The target is a bacterial DUF2695 domain-containing protein.

Target sequence: MPLSRELFFDLFDFLDVELEYQACQDDFLLTRTFLEEHNVDVETVRDFLEANGAYCDCEVLFNVAERFEE

Starting nanobody, numbered sequentially along the chain: DVQLVESGGGSVQAGGSLRLSCAASGKLSDIYAVGWFRQAPGKEREGVAAGVVSEDRFYYADSVKGRFTVSLDNAENTVYLQMNSLKPEDTALYYCAASTGRSRRLGIPSAYAYWGQGTQVTVSS

Folding the sequences together gives this model.
Amino acid sequence: MPLSRELFFDLFDFLDVELEYQACQDDFLLTRTFLEEHNVDVETVRDFLEANGAYCDCEVLFNVAERFEE
Amino acid sequence: DVQLVESGGGSVQAGGSLRLSCAASGKLSDIYAVGWFRQAPGKEREGVAAGVVSEDRFYYADSVKGRFTVSLDNAENTVYLQMNSLKPEDTALYYCAASTGRSRRLGIPSAYAYWGQGTQVTVSS
């Protein structure tokens, strides 16, 4: 995994909050914002996100977060 | 309480199409999101498609993307799942679900408080 399990859960929590303020732009804008705050380049995570069916911030929540259930 | 009733299931040949309907009734004012789930024999229930009602935009599991489409009919309080290019692997009991929470983790069954009884879809080769 490109991030720790704990950091992935923090990302999901961040997206869950921020998408109430900002509509998804069909890109990784919010995910990149979160990762930059943690000194992570989104490009180190992109392949993992896309391999799990996510191509935008909303899809990270729909398709990637499911993989971390339980 | 919200009540959900699915219909439109049936048997089709591979490559065929079906449209599922989910009629909602009861107290609808708190519904945040709707979703479609499916469960094949011997497998866990999995998310197929979901979206936040007010946004009129839907997200899909990778396995159905490009073949399945969700739409809403607000006048009839009905959610549709249009299933095209059906494959034997799509054979499952399909459930409609509704959430009153605010989570956008809509691919997870525990996000949903209300469930229909399901409608069977069978795709033969």
């Amino acid at each position: 995994m490109p991030l720790s399990r704990e950091l992935f859960f923090d990302l999901f929590d961040f997206l869950d909050v921020e998408l109430e303020y900002q509509a998804c732009q069909d890109d990784f804008l919010l995910t990149r914002t979160f990762l930059e705050e943690h000194n992570v380049d989104v490009e180190t995570v992109r392949d993992f996100l896309e391999a799990n069916g996510a191509y935008c911030d909303c899809e990270v929540l729909f398709n990637v977060a499911e993989r971390f259930e339980e | 309480d919200v009540q959900l009733v699915e219909s439109g299931g049936g048997s089709v040949q591979a490559g065929g199409s079906l449209r599922l309907s989910c009629a909602a009734s009861g107290k609808l004012s708190d519904i945040y999101a709707v979703g479609w789930f499916r469960q094949a024999p011997g497998k866990e229930r999995e998310g197929v498609a979901a979206g936040v009602v007010s946004e009129d935009r839907f997200y899909y599991a990778d396995s159905v993307k490009g073949r399945f489409t969700v739409s809403l009919d607000n006048a009839e309080n009905t959610v549709y799942l249009q299933m095209n290019s059906l494959k034997p692997e799509d054979t499952a009991l399909y459930y409609c679900a509704a959430s009153t929470g605010r989570s956008r983790r809509l691919g997870i069954p525990s996000a949903y408080a209300y469930w229909g009884q399901g409608t069977q879809v069978t795709v033969s080769s």

Every structure and binding outcome here comes from computation rather than experiment.

Is the mutant with Ile108 to Asn and Ser110 to Lys, both in the binder's CDR3, a stronger binder?

Result: Yes, it is predicted to be stronger, and both mutations carry forward. Ile108 lay against the target's Glu66 and Glu69, whereas Asn108 keeps to Glu66 and adds a backbone hydrogen bond. Lys110 finds no steady partner, and the binder's Arg105 loses its salt bridge to Asp16. The new bond may help, but neither mutation is tested alone.

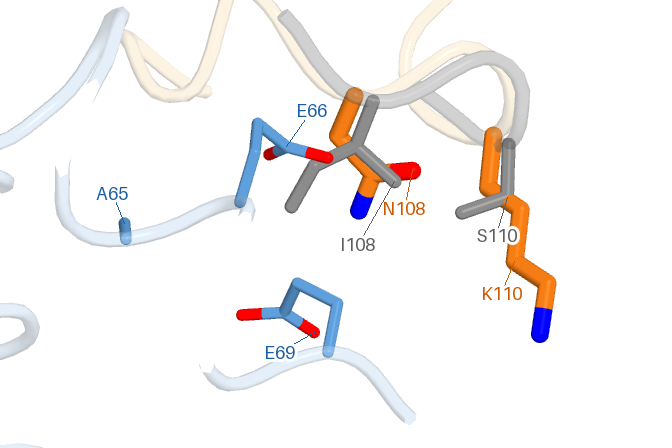
Ile108 to Asn and Ser110 to Lys near the target's Ala65, Glu66 and Glu69, with old side chains gray, new ones orange and target residues blue. Each close-up shows one of several predicted models, with close polar atoms joined by dashes; only those that persist from model to model count as bonds in the text.

Do Arg105 to Ser, Gly107 to Arg and Pro109 to Asp, all in CDR3, make a better or a worse binder?

Result: A far worse one, by prediction, with no reliable bound structure. Arg105 had been forming a salt bridge with the target's Glu69, which serine cannot do. Asp109 also brings negative charge to a position beside the target's Glu66, where it may be repelled.

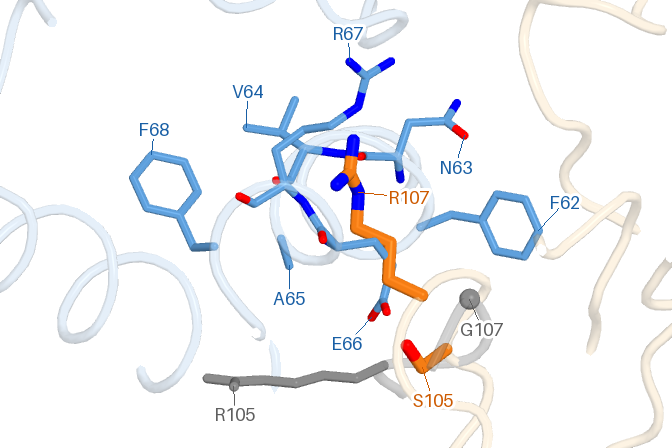
Arg105 to Ser and Gly107 to Arg, overlaid on the earlier pose beside target residues Phe62 to Phe68.

Where does a mutant with Tyr32 to His in CDR1, plus Arg104 to His and Pro109 to Arg in CDR3, stand against the best design so far?

Result: Far behind in predicted binding. The target's Glu20 loses both its hydrogen bond from Tyr32 and its salt bridge from Arg104. His104 still reaches Asp16, Leu19 and Glu20, but this shorter, mostly neutral side chain is probably a poor substitute among acids. Arg109 makes no lasting contact.

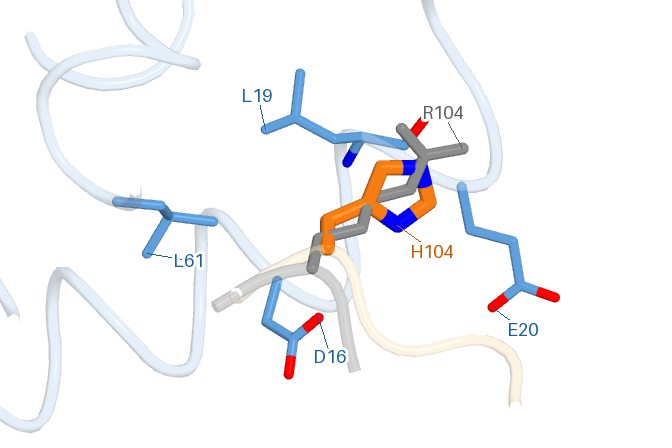
Arg104 to His beside the target's Asp16, Leu19 and Glu20.

Is complex formation favoured or disfavoured by Gly107 to Arg, Asn108 to Leu and Pro109 to Ala in CDR3?

Result: Strongly disfavoured, in the model. Arg107 gains contacts with the target's Phe62, Asn63 and Glu66, but Leu108 trades the hydrogen bond to Glu66 for contact with Glu69. The binder's Tyr32 and Arg104 also lose their bonds to Glu20, so fitting arginine in place of glycine may shift the loop.

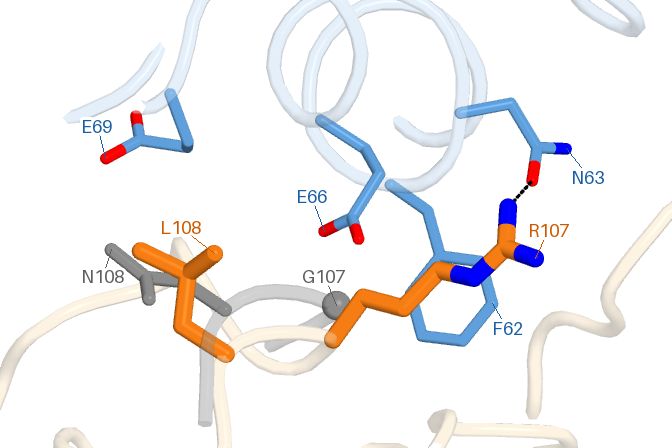
Gly107 to Arg and Asn108 to Leu near the target's Phe62, Asn63, Glu66 and Glu69.

After Arg57 to Asn and Tyr59 to Leu in CDR2, with Leu106 to His in CDR3, does the nanobody bind more or less avidly?

Result: Much less avidly, the prediction suggests, and its placement becomes uncertain. Neutral asparagine cannot keep Arg57's salt bridge to the target's Asp26. Tyr59 and Leu106 both rested on the target's Phe62, whose nonpolar ring may suit a polar His106 less well.

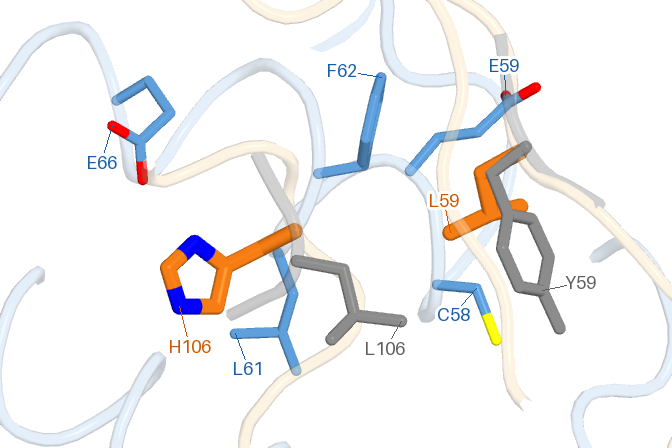
Tyr59 to Leu and Leu106 to His, overlaid on the earlier pose near the target's Cys58 and Phe62.

Is a mutant with Ala50 to Val and Arg57 to Tyr in CDR2, and Arg104 to Lys in CDR3, a stronger binder?

Result: No, it is predicted to be far weaker, and no convincing complex emerges. Tyr57 gives up the charge that paired with the target's Asp26, and Val50 may crowd Phe62, which alanine already touched. Lys104 keeps the charge that faced Glu20, but its own effect cannot be separated out.

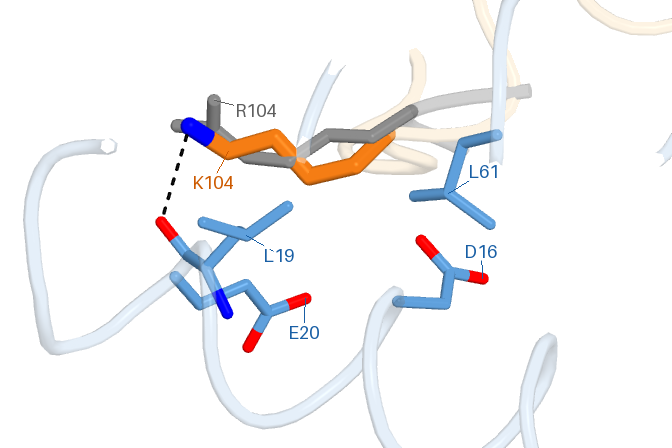
Arg104 to Lys beside the target's Asp16, Leu19 and Glu20.

Would Tyr59 to His in CDR2, with Ser103 to Ile and Arg104 to Ile in CDR3, give a better or a worse binder?

Result: A much worse binder, as computed. His59 leaves the target's Phe62 and hydrogen bonds to Glu59, while Ile103 makes no steady contact. Ile104 touches Leu19 and Glu20 but lacks arginine's salt bridge and its backbone bond to Asp16. New contacts from the binder's Arg102 and Arg105 apparently cannot compensate.

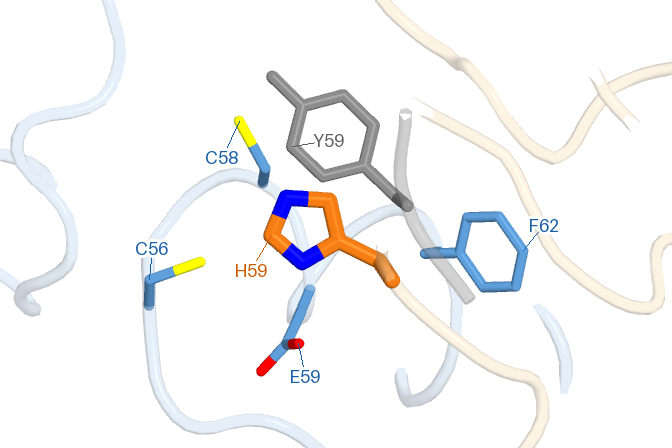
Tyr59 to His near the target's Cys58, Glu59 and Phe62.

Where do Tyr59 to Leu in CDR2, and Arg102 to Thr and Lys110 to Ser in CDR3, leave us relative to the best design so far?

Result: Ahead in predicted binding, and all three are kept. Leu59 covers the target's Cys58 and Phe62 as tyrosine did, so an aromatic ring seems unnecessary there. Thr102 only grazes Glu20, and Ser110 has no steady partner. The contacts do not explain the gain, since bonds to Glu20 and Glu66 are lost.

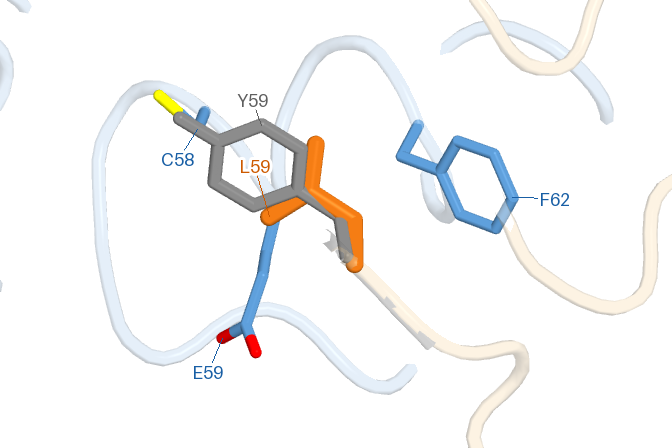
Tyr59 to Leu beside the target's Cys58, Glu59 and Phe62.

Do Arg105 to Val, Asn108 to Tyr and Pro109 to Val in CDR3 favour or disfavour the complex?

Result: They are predicted to favour it greatly, and all three carry forward. Arg105 had come to merely brush the target, whereas compact Val105 settles against Asp16 and Leu61. Tyr108 lies on Ala65 and Glu69. Val109, which has the backbone NH that proline lacks, makes a backbone hydrogen bond to Glu69.

Further backbone bonds join the binder's Gly47 to Glu66, Gly107 to Leu61, and Ser110 to Glu69. The loop seems to seat better as a whole, although its Ser103 and Leu106 lose contacts.

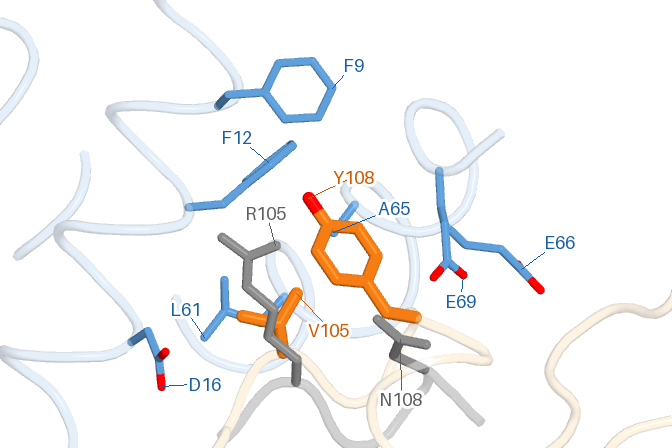
Arg105 to Val and Asn108 to Tyr near the target's Asp16, Leu61, Ala65 and Glu69.

With Arg57 to Ser in CDR2, and Val105 to Tyr and Tyr108 to Asp in CDR3, is binding more or less avid?

Result: Far less avid, the model indicates. Ser57 loses the salt bridge to the target's Asp26, and Asp108 puts negative charge near Glu66 and Glu69. Tyr105 adds contacts with Phe12 and Asp13, yet the backbone bonds from the binder's Gly47, Gly107 and Val109 disappear, suggesting a displaced loop.

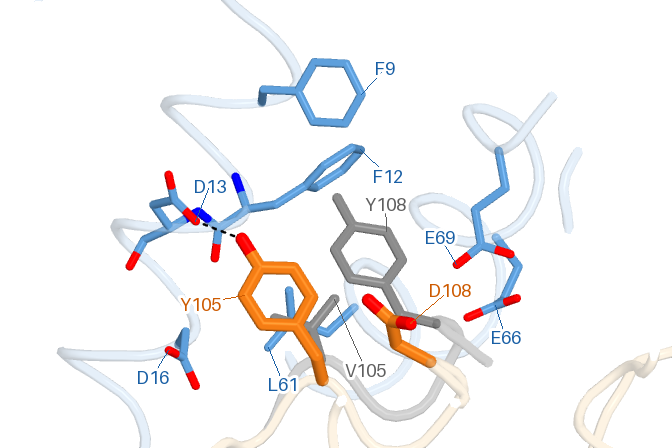
Val105 to Tyr and Tyr108 to Asp near the target's Phe12, Asp13, Glu66 and Glu69.

Do Leu59 to Trp in CDR2, with Gly107 to Pro and Tyr108 to Phe in CDR3, make a stronger binder?

Result: No, a far weaker one is predicted, without a dependable pose. Proline restricts the backbone and removes its NH just where Gly107 bonded to the target's Leu61. Tryptophan may be too bulky against Cys58 and Phe62, while Phe108 removes only a hydroxyl.

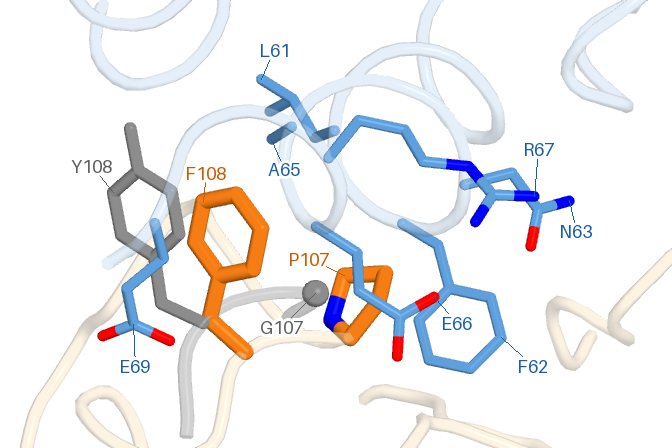
Tyr108 to Phe and Gly107 to Pro, overlaid on the earlier pose near the target's Leu61, Ala65 and Glu69.

Is the CDR3 mutant with Arg104 to Thr, Gly107 to Val and Tyr108 to Ser a better or a worse binder?

Result: Far worse in the prediction, which cannot place it with confidence. Thr104 lacks the charge for the salt bridge that Arg104 was again making with the target's Glu20. Ser108 removes the ring covering Ala65 and Glu69, and branched Val107 may obstruct the close backbone approach to Leu61.

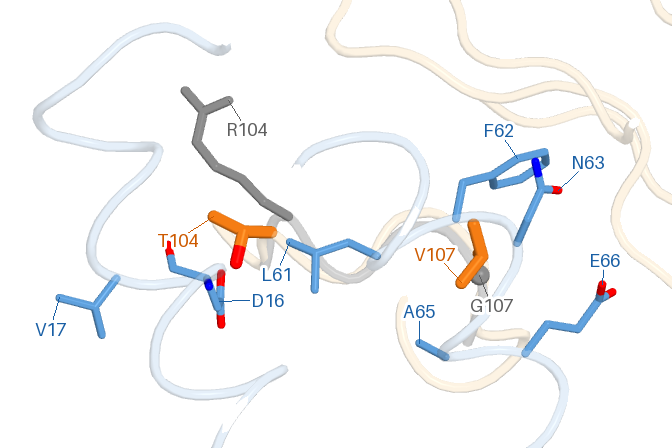
Arg104 to Thr and Gly107 to Val, overlaid on the earlier pose near the target's Asp16, Leu61 and Phe62.

How does a mutant with Ala50 to Glu in CDR2, and Ser103 to Gly and Tyr108 to Trp in CDR3, compare with the best design so far?

Result: It falls far behind in modelled binding, with no settled pose. Glu50 would press a charge against the target's nonpolar Phe62, and Trp108 may overfill tyrosine's place on Ala65 and Glu69. Ser103 only skimmed Asp16, though glycine could loosen the loop.

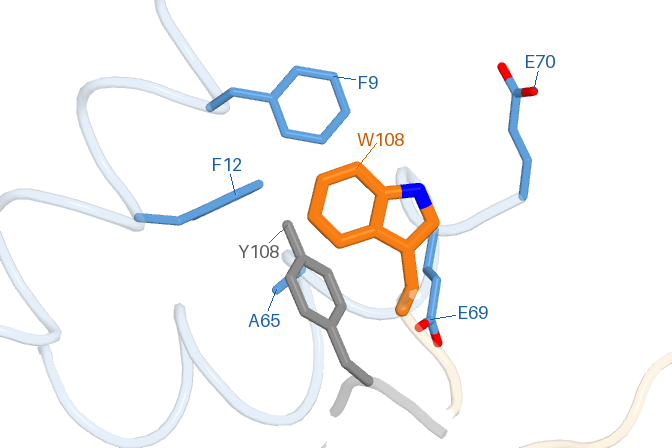
Tyr108 to Trp, overlaid on the earlier pose near the target's Phe9, Phe12, Ala65 and Glu69.

Is complex formation helped or hindered by Arg104 to Pro, Leu106 to Val and Gly107 to Met in CDR3?

Result: Greatly hindered, by prediction, and no trustworthy arrangement is found. Leu106 had little contact to lose, but Arg104 and Gly107 made backbone hydrogen bonds to the target's Asp16 and Leu61. A rigid proline and a long methionine could disturb both, and the salt bridge to Glu20 is no longer possible.

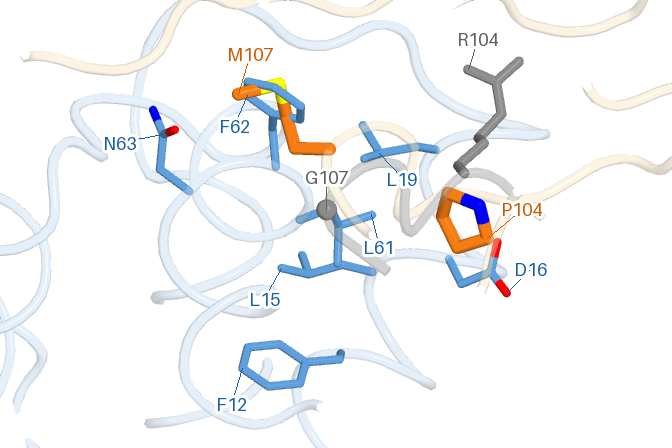
Arg104 to Pro and Gly107 to Met, overlaid on the earlier pose near the target's Asp16, Leu19 and Leu61.

After Tyr32 to Phe in CDR1, with Asp56 to Asn and Leu59 to His in CDR2, does the nanobody bind more or less avidly?

Result: More avidly, according to the model, and all three are kept. His59 lies on the target's Cys58 and Phe62 as leucine did, so histidine alone is unlikely to explain its earlier poor showing. Positions 32 and 56 make no steady contact before or after, but the binder's Arg57 gains a hydrogen bond to the backbone of Cys24. Removing Asp56's negative charge may help near this acidic target.

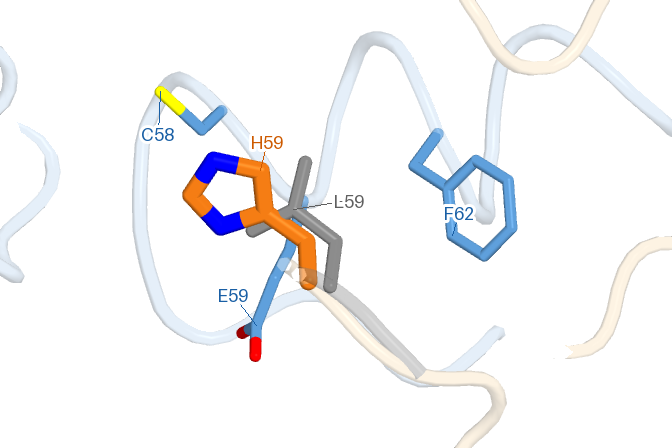
Leu59 to His beside the target's Cys58, Glu59 and Phe62.

Is the CDR3 mutant with Thr102 to Phe, Ser103 to Ala and Gly107 to Leu a stronger binder?

Result: No, it is expected to be much weaker, and its binding mode is unresolved. Thr102 and Ser103 only grazed the target's Asp16. That makes Leu107 the likelier cause, since it adds bulk where glycine's backbone met that of Leu61.

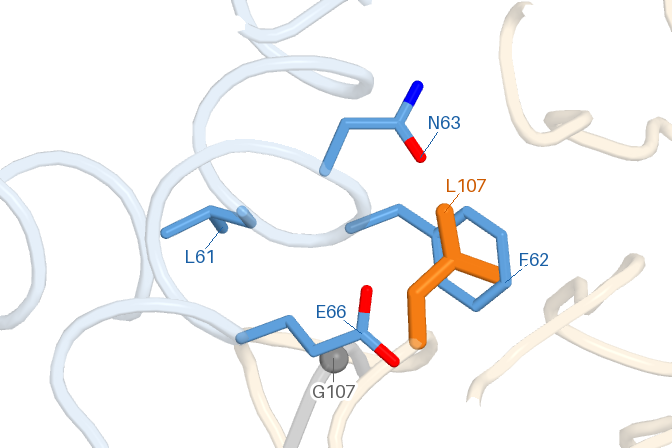
Gly107 to Leu, overlaid on the earlier pose near the target's Leu61, Phe62, Asn63 and Glu66.

Do Arg57 to Val in CDR2, with Thr102 to His and Tyr108 to Val in CDR3, yield a better or a worse binder?

Result: A far worse one in the calculation, lacking a credible pose. Valine can supply neither of Arg57's bonds to the target's Cys24 and Asp26, and it offers less surface than Tyr108 did to Ala65 and Glu69. Thr102 had little contact to give up.

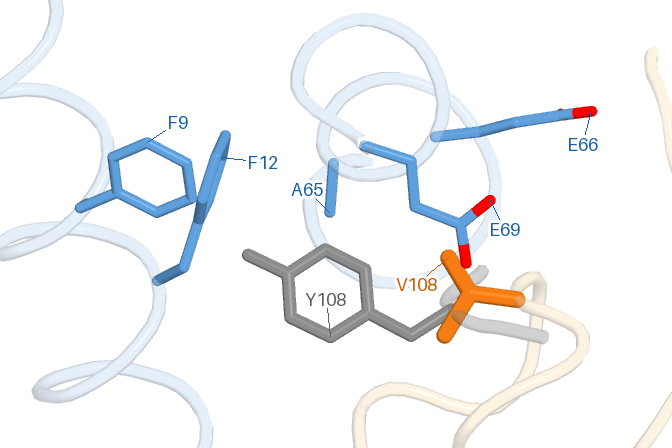
Tyr108 to Val near the target's Ala65, Glu66 and Glu69.

Where does the mutant with Arg57 to Asn in CDR2 and Arg104 to Phe in CDR3 stand against the best design so far?

Result: Far behind in predicted binding, with no well-defined complex. Arg57 paired with the target's Asp26, and Arg104 lay along Leu19 and Glu20 with a backbone bond to Asp16. Losing two positive charges beside these acids is a plausible explanation.

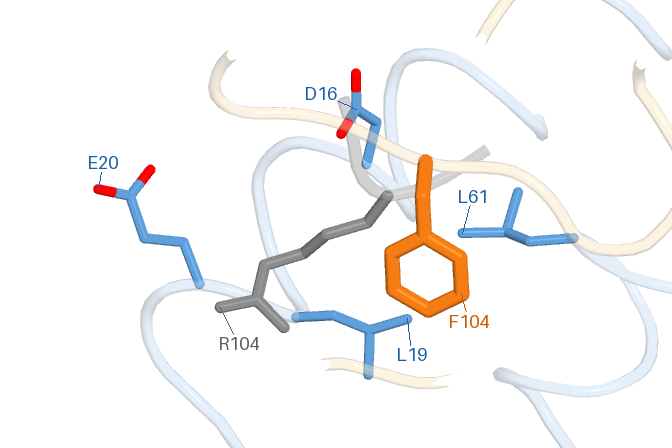
Arg104 to Phe, overlaid on the earlier pose beside the target's Asp16, Leu19 and Glu20.

The best design overall differs from the start at Phe32, Asn56, His59, Thr102, Val105, Tyr108 and Val109. It is predicted to bind far better, with a confidently modelled interface.

Final sequence: DVQLVESGGGSVQAGGSLRLSCAASGKLSDIFAVGWFRQAPGKEREGVAAGVVSENRFHYADSVKGRFTVSLDNAENTVYLQMNSLKPEDTALYYCAASTGTSRVLGYVSAYAYWGQGTQVTVSS

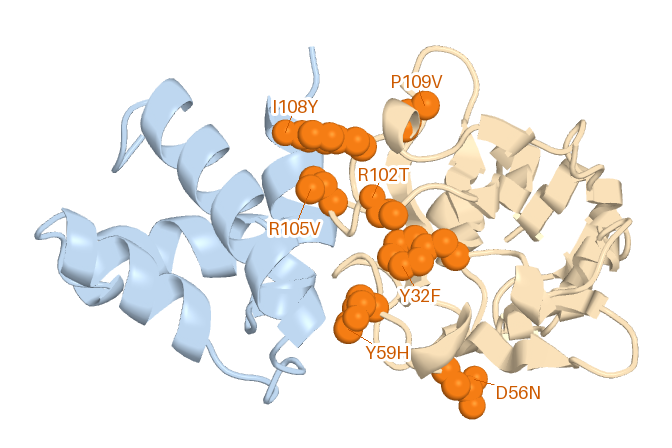
The whole final complex, with the target pale blue, the binder pale orange and side chains that differ from the start as orange spheres.

So what does this target want? Since mutations always came in groups, each preference is an inference. The predictions favor arginine at binder position 57, facing the target's Cys24 and Asp26, and at 104, facing Asp16, Leu19 and Glu20. They favor a small Ala50 against Phe62, and histidine or leucine at 59 over Cys58 and Phe62. In the framework, the binder's Gly47, Tyr60, Asp62 and Lys65 meet the target's Glu66, Asn63, Gly53 and Glu59, respectively.

In CDR3, the predictions favor compact Val105 by Leu61, Gly107 for close backbone pairing, Tyr108 over Ala65 and Glu69, and backbones at 109 and 110 free to hydrogen bond to Glu69. They argue against replacing either key arginine, adding any side chain at 107, enlarging Ala50, or placing acids near Phe62, Glu66 and Glu69.